# An antibody Fv against a Bathyarchaeota clan AA aspartic protease

Target, clan AA aspartic protease from a Candidatus Bathyarchaeota archaeon: MVVRVKILVETDKGKNIESSAILNSGYESDVCEIALPRKVAKKIGILLKKGVMENYGTAGPSIRVKRIPNAVRVYLVTEDRKVGPVTADAIILGSDEILLNDKLIDEFGVVLEKVGEGLWRFKDDPVSTIRKSVKAQKW

Starting Fv, numbered sequentially along each chain: VH: EVQLVESGGGLVQPGGSLRLSCAASGFPVGLYDIHWVRQAPGKGLEWVAYIRLDLGLTSYADSVKGRFTISADTSKNTAYLQMNSLRAEDTAVYYCAREEKEEGNHLGMAYWGQGTLVTVSS VL: DIQMTQSPSSLSASVGDRVTITCRASQSILSILAWYQQKPGKAPKLLIYSASRLQSGVPSRFSGSRSGTDFTLTISSLQPEDFATYYCQQYLSTPYTFGQGTKVEIK

Here is the predicted structure of the unmutated complex.
């Protein structure tokens, strides 16, 4: 099991989309970064934007992906909070879920408690508060 | 003490232009979400636009897109609403408002000015 | 766009009455909803955020609750100073939308 949260992704053009996203602490980069399915990138109007082709490391072989700098603003939304926005670079992947990298997780003030059980909290939650993963939304 | 003071309202003919100001004190205008909300006489509240200057973020209601521009000047600690191609239905009291946040969490519009009246009439 | 449908449009009540005002969102907004009070000739005042959290300085007779996409503002014992129009607002996503308002008149 992994930790999934609800996010809102917005662009400069006012396009937005609501989705679950995987909080992937093993997804490392120098900057706040979001991995978007191709369908999501198309729906919010960034699929054809200029970017830089880069090698993206995975647990398996490296792949060539397009990075779009400062592509989106990301909010983390929960039943009781709307946190953000945080500006993120976008990577467009052939996968079907949105992923948030380690820097973006940290910027939202998220603490992963028991990843295998889908448990997490905000850094400033009361110690008795534990939050749960949301249902996956696939694209 | 957080304060917002609107100015620049008045009577203008249809098709005309007007610039509203929202002078902020007690906080740096560029680090907070500043909204414009309007209220036509005898009607409810309508959100118009917001700016978060430090993040380069603006957004507009569909009813004003392409006609209104929100901006801010940190040297004067003031936000602006440039209103062009004004129509009779733009007649309203215009409020500026600042969101409150707690650890990045949005808590709604906690601070409001007193409003400035814009009348669009021949 | 998220539509906020507020009811009733107006009501009359006596000092000391329990008053409830409802607001329904056209789609899920979680609890990302605020309630505002507006008196004639004045700017709106934030009462409630996150559907149920009381803003600082707001009397404890005001409360908010949520059931799905239905939200309720309650005044447990109406006071003379509570004569006003009340608005709900979703602030989850733009355009941020208000309900049509509920005018509370004191008999």
């Amino acid at each position: 099991m992994v930790v999934r949260v609800k996010i809102l992704v917005e662009t400069d053009k006012g396009k937005n989309i609501e989705s679950s996203a995987i909080l992937n602490s093993g997804y490392e980069s120098d900057v706040c970064e979001i991995a978007l399915p191709r369908k999501v990138a198309k729906k919010i109007g960034i699929l054809l934007k200029k970017g830089v082709m880069e090698n993206y490391g995975t647990a398996g072989p490296s792949i060539r992906v397009k990075r779009i700098p400062n592509a989106v603003r990301v909010y983390l939304v929960t039943e009781d909070r709307k946190v953000g926005p945080v500006t993120a670079d976008a990577i467009i992947l052939g996968s079907d879920e949105i992923l948030l990298n380690d820097k973006l997780i940290d910027e939202f003030g998220v603490v992963l408690e028991k990843v295998g059980e889908g448990l997490w909290r905000f850094k400033d939650d009361p110690v008795s508060t534990i939050r749960k993963s949301v249902k996956a939304q696939k694209w | 003490e957080v304060q917002l003071v609107e100015s620049g309202g008045g009577l203008v003919q249809p098709g005309g232009s007007l610039r509203l100001s929202c002078a902020a004190s007690g906080f740096p205008v560029g680090l907070y979400d500043i909204h414009w909300v309007r209220q036509a006489p005898g009607k409810g509240l309508e959100w118009v636009a917001y700016i978060r200057l430090d993040l380069g973020l603006t957004s507009y209601a569909d009813s004003v897109k392409g006609r209104f521009t929100i901006s801010a000047d940190t040297s004067k600690n003031t936000a602006y609403l440039q209103m062009n191609s004004l129509r009779a239905e733009d007649t309203a009291v215009y409020y500026c408002a600042r969101e409150e946040k707690e650890e990045g969490n949005h808590l709604g519009m906690a601070y409001w000015g007193q409003g400035t009246l814009v009348t669009v009439s021949s | 766009d998220i539509q906020m449908t507020q009811s009733p449009s107006s009501l009359s009540a006596s000092v000391g009455d329990r008053v409830t005002i409802t607001c329904r969102a056209s789609q899920s907004i979680l609890s990302i909803l605020a309630w505002y009070q507006q008196k004639p000739g004045k700017a709106p005042k934030l009462l409630i955020y996150s559907a149920s959290r009381l803003q600082s300085g707001v009397p404890s007779r005001f409360s908010g609750s949520r059931s799905g996409t239905d939200f309720t503002l309650t005044i447990s014992s109406l006071q003379p100073e509570d004569f006003a129009t009340y608005y709900c607002q979703q602030y989850l996503s733009t355009p941020y939308t208000f309900g049509q308002g509920t005018k509370v008149e004191i008999k």

All structures and binding outcomes here are in silico predictions, not measurements.

## The heavy-chain loops and their light-chain neighbours

Design 1 combined heavy-chain p.Gly104Met/p.Asn105Val with light-chain p.Leu30Asn, and it outperformed the starting Fv in silico. Heavy-chain Gly104 had offered only a backbone hydrogen bond to target Gly84. Methionine kept that bond and laid its side chain against target Val83, Gly84, Val86 and Phe108, a largely hydrophobic patch. Val105 still rested on target Arg81 but lacked asparagine's bond to the Lys82 backbone, and heavy-chain Glu103 stopped pressing against the like-charged target Asp124.

Light-chain Asn30 traded leucine's contact with target Val77 for packing and a backbone hydrogen bond at Thr78. The methionine was a plausible source of the gain, though it was not tested alone. All three swaps entered the working design.

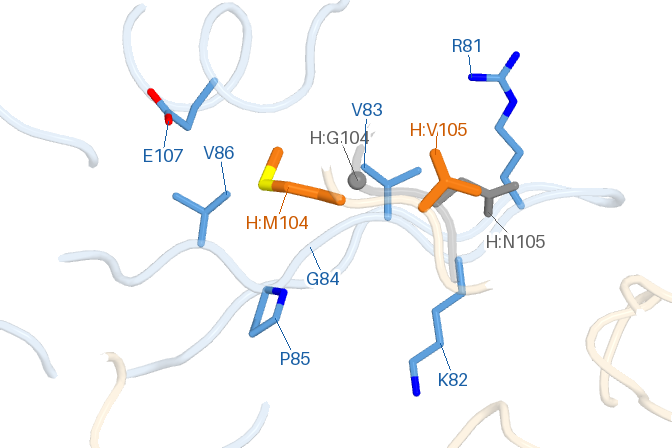
Heavy-chain p.Gly104Met/p.Asn105Val beside target Arg81 to Val86, with old side chains in gray, new ones in orange and target residues in blue. In every panel, a dashed line is a polar contact in that particular model; the description keeps to bonds found in a majority of the models.

Design 2, heavy-chain p.Pro28Asp/p.Leu57Gln, outperformed the working design in silico. Position 28 had no lasting contact with the target as either residue. Gln57 kept leucine's packing on target Arg73 and added a hydrogen bond to it, while heavy-chain Leu55 lost its backbone bond to that arginine. An amide may suit this charged surface better than a hydrocarbon does. Both swaps were carried forward.

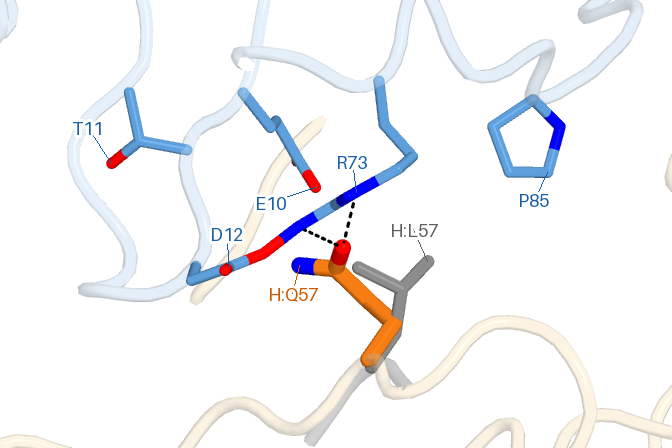
Heavy-chain p.Leu57Gln with target Glu10, Asp12, Arg73 and Pro85.

## The light chain along the target's 77–82 stretch

Design 3 paired heavy-chain p.Tyr50Asp with light-chain p.Ser31His and underperformed by a wide margin in silico. Heavy-chain Tyr50 had only grazed target Glu10 and Tyr75, whereas light-chain Ser31 had hydrogen-bonded to the backbone of target Glu79. The variant could not be placed reliably on the target, so its contacts offered no explanation, and both swaps were dropped.

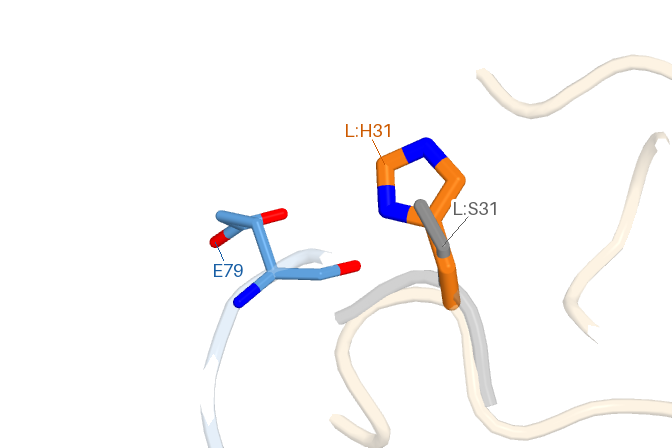
Light-chain p.Ser31His beside target Glu79.

With heavy-chain p.Gly56Ser and light-chain p.Leu92Asn, design 4 underperformed the working design in silico. Heavy-chain Ser56 merely brushed target Asp12 and Arg73. Light-chain Asn92 kept the backbone bond to target Lys82 but lost leucine's packing on Val77, and light-chain Asn30 let go of the Thr78 backbone. A polar amide was probably a poor partner for the valine. Neither swap was kept.

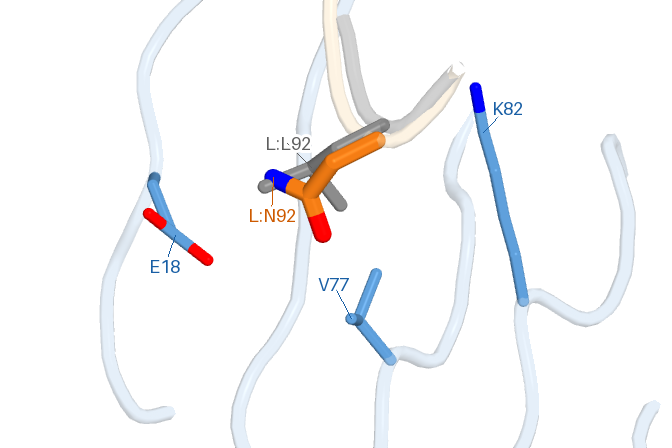
Light-chain p.Leu92Asn with target Glu18, Val77 and Lys82.

Design 5, light-chain p.Ser50Gly/p.Tyr91Asn/p.Leu92Ile, heavily underperformed in silico and was set aside. Gly50 gave up a faint contact with target Asp80. Positions 91 and 92 both kept their backbone bonds to target Lys82, and Ile92 still met Val77. Farther away, heavy-chain Met104 lost target Phe108. These modest changes did not readily account for so large a fall.

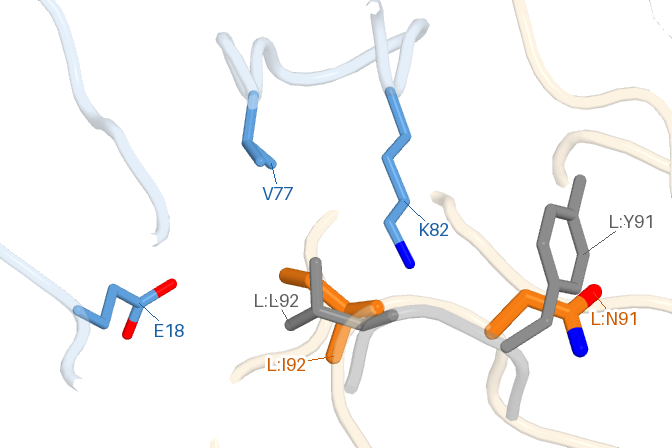
Light-chain p.Tyr91Asn/p.Leu92Ile with target Glu18, Val77 and Lys82.

Heavy-chain p.Val105Phe and light-chain p.Ser31Asp/p.Ser93Gly made up design 6, which also underperformed severely in silico. The original residues had engaged target Arg81, Glu79 and Leu8, respectively. No dependable binding pose emerged for the variant, leaving the cause unresolved and the working design unchanged.

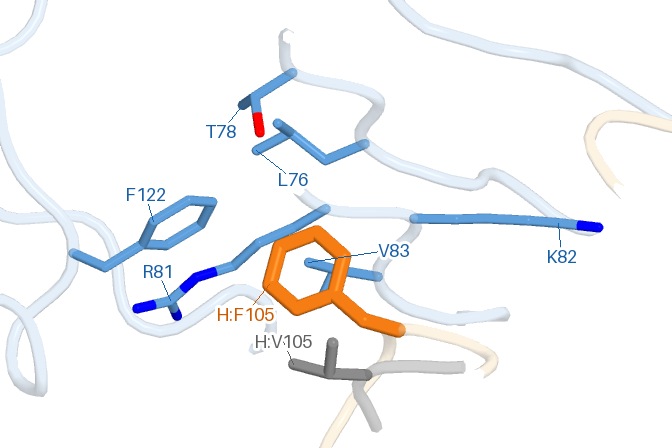
Heavy-chain p.Val105Phe, overlaid on the earlier design's pose, with target Thr78, Arg81, Lys82, Val83 and Phe122.

Design 7 carried light-chain p.Ser31Asp/p.Tyr91Phe, and in silico it underperformed by a long way. Asp31 kept the backbone-to-backbone bond with target Glu79 but lost the additional bond that serine had made. It also brought a negative charge toward target Glu79 and Asp80. Phe91 preserved the backbone bond to target Lys82, while heavy-chain Met104 again came off Phe108. The swaps were discarded. Every replacement of Ser31 accompanied a large drop, suggesting a need for a small, neutral hydroxyl, although none was made alone.

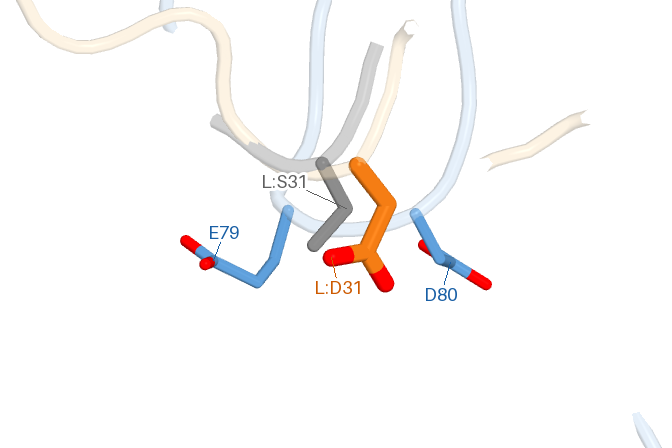
Light-chain p.Ser31Asp beside target Glu79 and Asp80.

## CDR-L3 and the target's N-terminal strands

In design 8, light-chain p.Ser93Lys/p.Thr94His outperformed the working design in silico. Lys93 retained serine's contact with target Leu8 and reached Glu18 to form a salt bridge. Thr94 had only skimmed target Glu10 and Asn16, but His94 hydrogen-bonded to Glu10 and, through its backbone, to Asn16. Longer side chains able to donate hydrogen bonds seemed well matched to these acidic strands, though their separate contributions were unknown.

Both swaps joined the working design. In this updated complex, heavy-chain Gln57 hydrogen-bonded to target Glu10 instead of Arg73, and light-chain Leu92 also touched target Leu8.

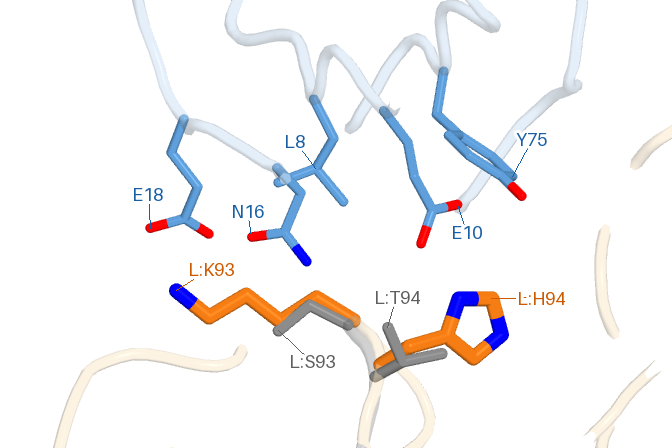
Light-chain p.Ser93Lys/p.Thr94His with target Leu8, Glu10, Asn16 and Glu18.

## CDR-H2, CDR-H3 and the adjoining light-chain residues

Design 9, heavy-chain p.Thr58Ile with light-chain p.Tyr91His, underperformed in silico and was not retained. Like threonine, heavy-chain Ile58 lay at the fringe of target Asp12, Lys13 and Gly14. Light-chain His91 kept the backbone bond to target Lys82, and heavy-chain Leu55 even regained its bond to Arg73, so the contacts did not explain the decline. Asparagine, phenylalanine and histidine at light-chain 91 all appeared in poorer designs, hinting that tyrosine mattered beyond its backbone.

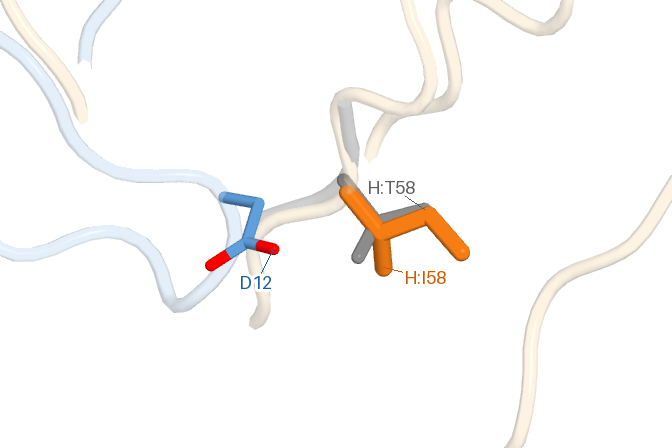
Heavy-chain p.Thr58Ile near target Asp12.

Design 10 joined heavy-chain p.Met104Tyr to light-chain p.Ser50His/p.Leu92Val and substantially underperformed in silico. Heavy-chain Tyr104 kept the backbone bond to target Gly84 but lost all of methionine's packing, from Val83 to Phe108. The rigid ring apparently could not follow the same surface as a flexible chain. Light-chain Val92 held target Val77 and Lys82 but no longer reached Leu8. A new bond from light-chain His50 to the target Asp80 backbone did not rescue the combination, which was dropped.

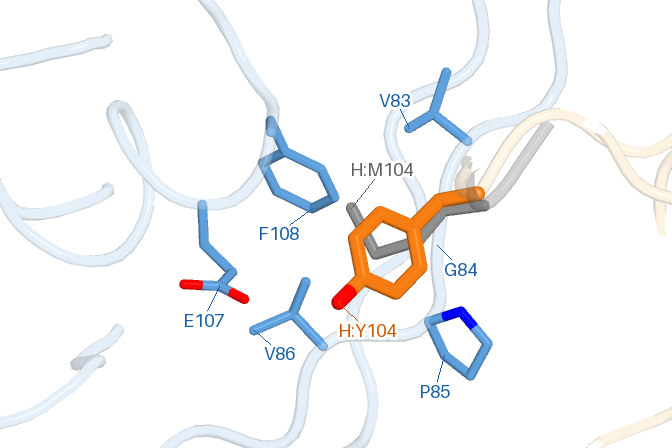
Heavy-chain p.Met104Tyr with target Val83, Gly84, Val86 and Phe108.

Heavy-chain p.Leu55Ile/p.Gln57Phe plus light-chain p.Leu92Met gave design 11, which underperformed the working design in silico. Heavy-chain Ile55 sat on target Pro85 as leucine had. Phe57 stayed against target Arg73 but could not supply glutamine's hydrogen bond to Glu10. Light-chain Met92 lost target Leu8, and the neighbouring Lys93 lost its salt bridge to Glu18. Weaker pairing with both glutamates may have caused the decline, and none of the swaps was kept.

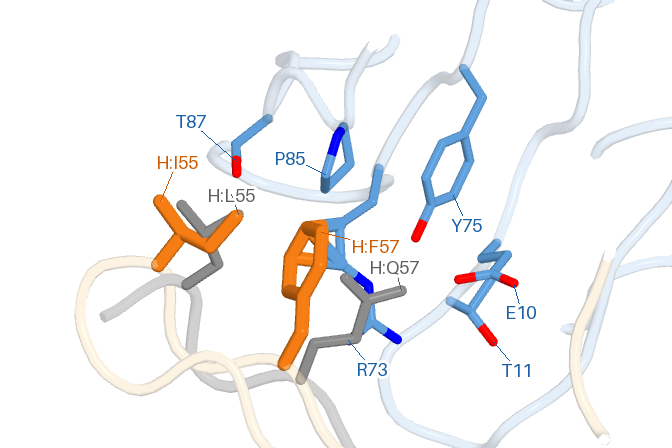
Heavy-chain p.Leu55Ile/p.Gln57Phe with target Glu10, Arg73, Tyr75 and Pro85.

Design 12, heavy-chain p.Thr58Ile/p.Val105Phe, underperformed in silico as well. Ile58 kept only a glancing contact with target Asp12, drifting from Lys13 and Gly14. Phe105 lay on target Arg81 just as valine had, so its extra bulk brought no new partner. The contacts gave no clear cause, and the working design stood.

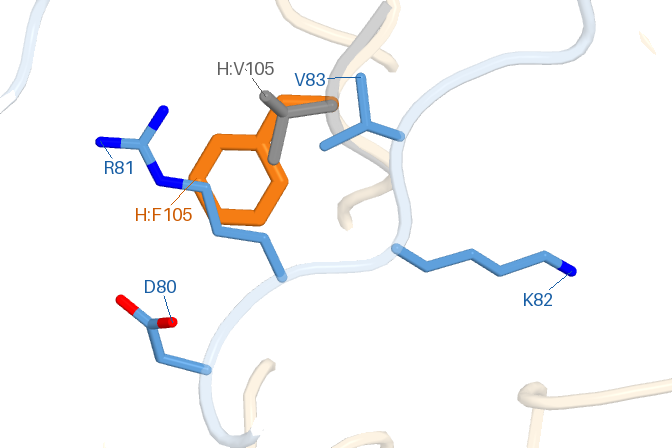
Heavy-chain p.Val105Phe beside target Asp80 to Val83.

For design 13, the swaps were heavy-chain p.Gln57Met/p.Ser59Tyr/p.Met104Val, and the result underperformed in silico. Met57 touched target Glu10 and Arg73 without hydrogen-bonding to either. Val104 kept the Gly84 backbone bond but packed only on target Val83, presumably being too short to reach Val86 and Phe108. Tyr59 turned serine's marginal contact with target Gly14 into packing and a bond to its backbone. Heavy-chain Leu55 recovered its bond to target Arg73, while light-chain His94 lost its bond to Asn16. The losses seemed to outweigh the gains, and the swaps were abandoned.

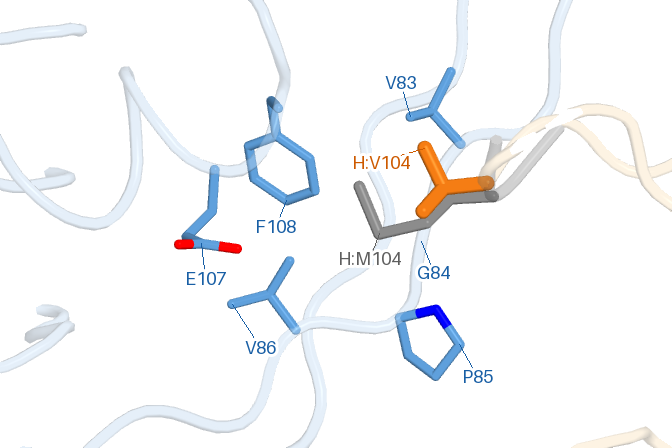
Heavy-chain p.Met104Val with target Val83, Gly84, Val86 and Phe108.

## Around target Lys82 and Gly14

Design 14, light-chain p.Ile32Leu/p.Tyr96Gln, underperformed sharply in silico and was not adopted. Leu32 preserved isoleucine's packing on target Arg81 and Lys82. Gln96, however, lost tyrosine's hydrogen bond to Lys82 and found no other steady partner. In the same loop, Lys93 came off target Leu8 and His94 lost its bond to Asn16. Tyr96 may therefore both anchor the lysine and help position CDR-L3, although an effect of Leu32 could not be excluded.

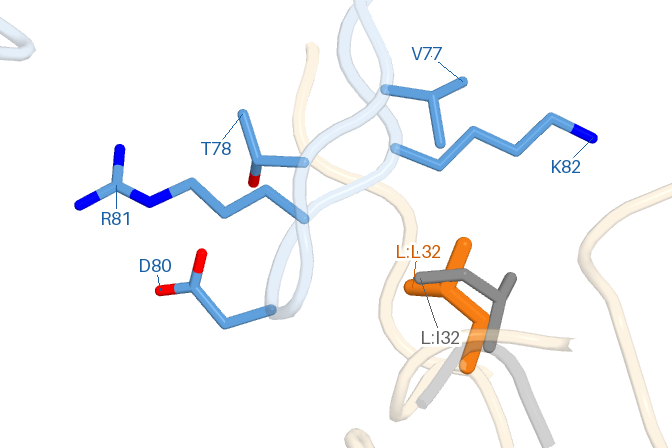
Light-chain p.Ile32Leu with target Val77, Asp80, Arg81 and Lys82.

With heavy-chain p.Arg52Glu/p.Ser59Tyr, design 15 underperformed the working design in silico. Position 52 remained peripheral despite the charge reversal, with glutamate just brushing target Arg73 and Pro85. Tyr59 packed on target Glu10 and Gly14 and bonded to the Gly14 backbone, and light-chain Lys93 gained packing on Glu18. Yet light-chain His94 lost its bond to target Asn16, as it had in design 13, suggesting that Tyr59 competed with it for this part of the surface. Neither swap was kept.

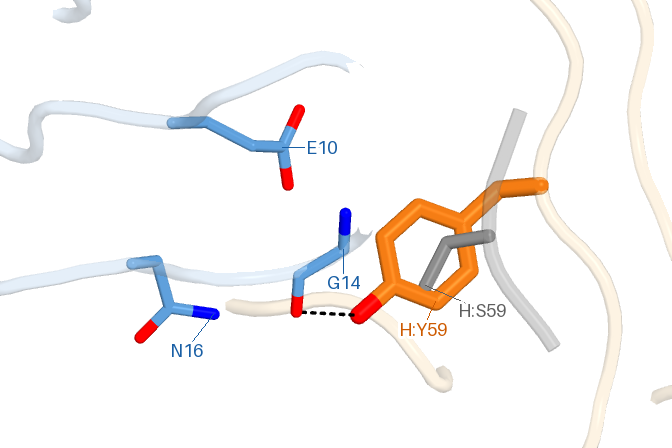
Heavy-chain p.Ser59Tyr with target Glu10, Gly14 and Asn16.

## The assembled interface

Design 8 was the best overall. It far outperformed the starting Fv in silico and had a confidently predicted interface. It carried heavy-chain p.Pro28Asp/p.Leu57Gln/p.Gly104Met/p.Asn105Val and light-chain p.Leu30Asn/p.Ser93Lys/p.Thr94His.

Its sequence: VH: EVQLVESGGGLVQPGGSLRLSCAASGFDVGLYDIHWVRQAPGKGLEWVAYIRLDLGQTSYADSVKGRFTISADTSKNTAYLQMNSLRAEDTAVYYCAREEKEEMVHLGMAYWGQGTLVTVSS VL: DIQMTQSPSSLSASVGDRVTITCRASQSINSILAWYQQKPGKAPKLLIYSASRLQSGVPSRFSGSRSGTDFTLTISSLQPEDFATYYCQQYLKHPYTFGQGTKVEIK

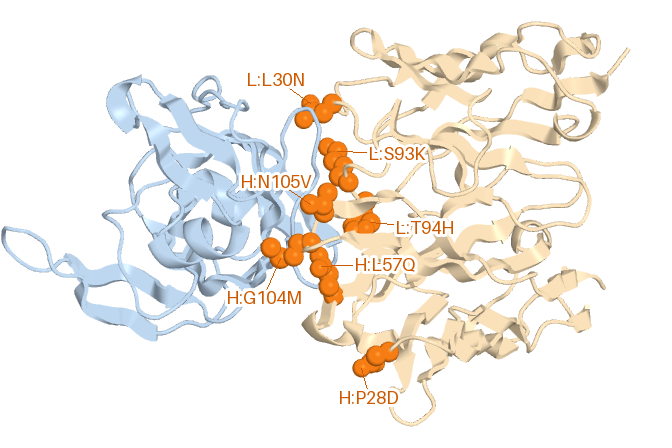
The whole final complex, with the target in pale blue, the Fv in pale orange and side chains that differ from the start as orange spheres.

## What the target wants from a binder

The predictions favored a close hold on the target's 78–84 loop. Target Lys82 was the hub, bonded by light-chain Tyr96 and the backbones of light-chain Tyr91, light-chain Leu92 and heavy-chain His106. Light-chain Asn30, Ser31 and Arg66 held target Thr78 and Glu79 through polar contacts, while light-chain Ile32 and heavy-chain Val105 covered Arg81.

On the nonpolar surfaces, they favored a long, flexible hydrophobe at heavy-chain 104 for target Val83, Val86 and Phe108, and leucine at light-chain 92 for target Leu8 and Val77. On the acidic strands, they favored a positive charge at light-chain 93 for target Glu18, and hydrogen-bond donors at light-chain 94 and heavy-chain 57 for target Glu10.

They disfavored designs that replaced light-chain Ser31, Tyr91, Leu92 or Tyr96, or that put a ring or a short branched residue at heavy-chain 104. Hydrophobes at heavy-chain 57 or 58, tyrosine at 59 and phenylalanine at 105 also fared poorly. Because every design combined swaps, these preferences remain inferences about individual positions.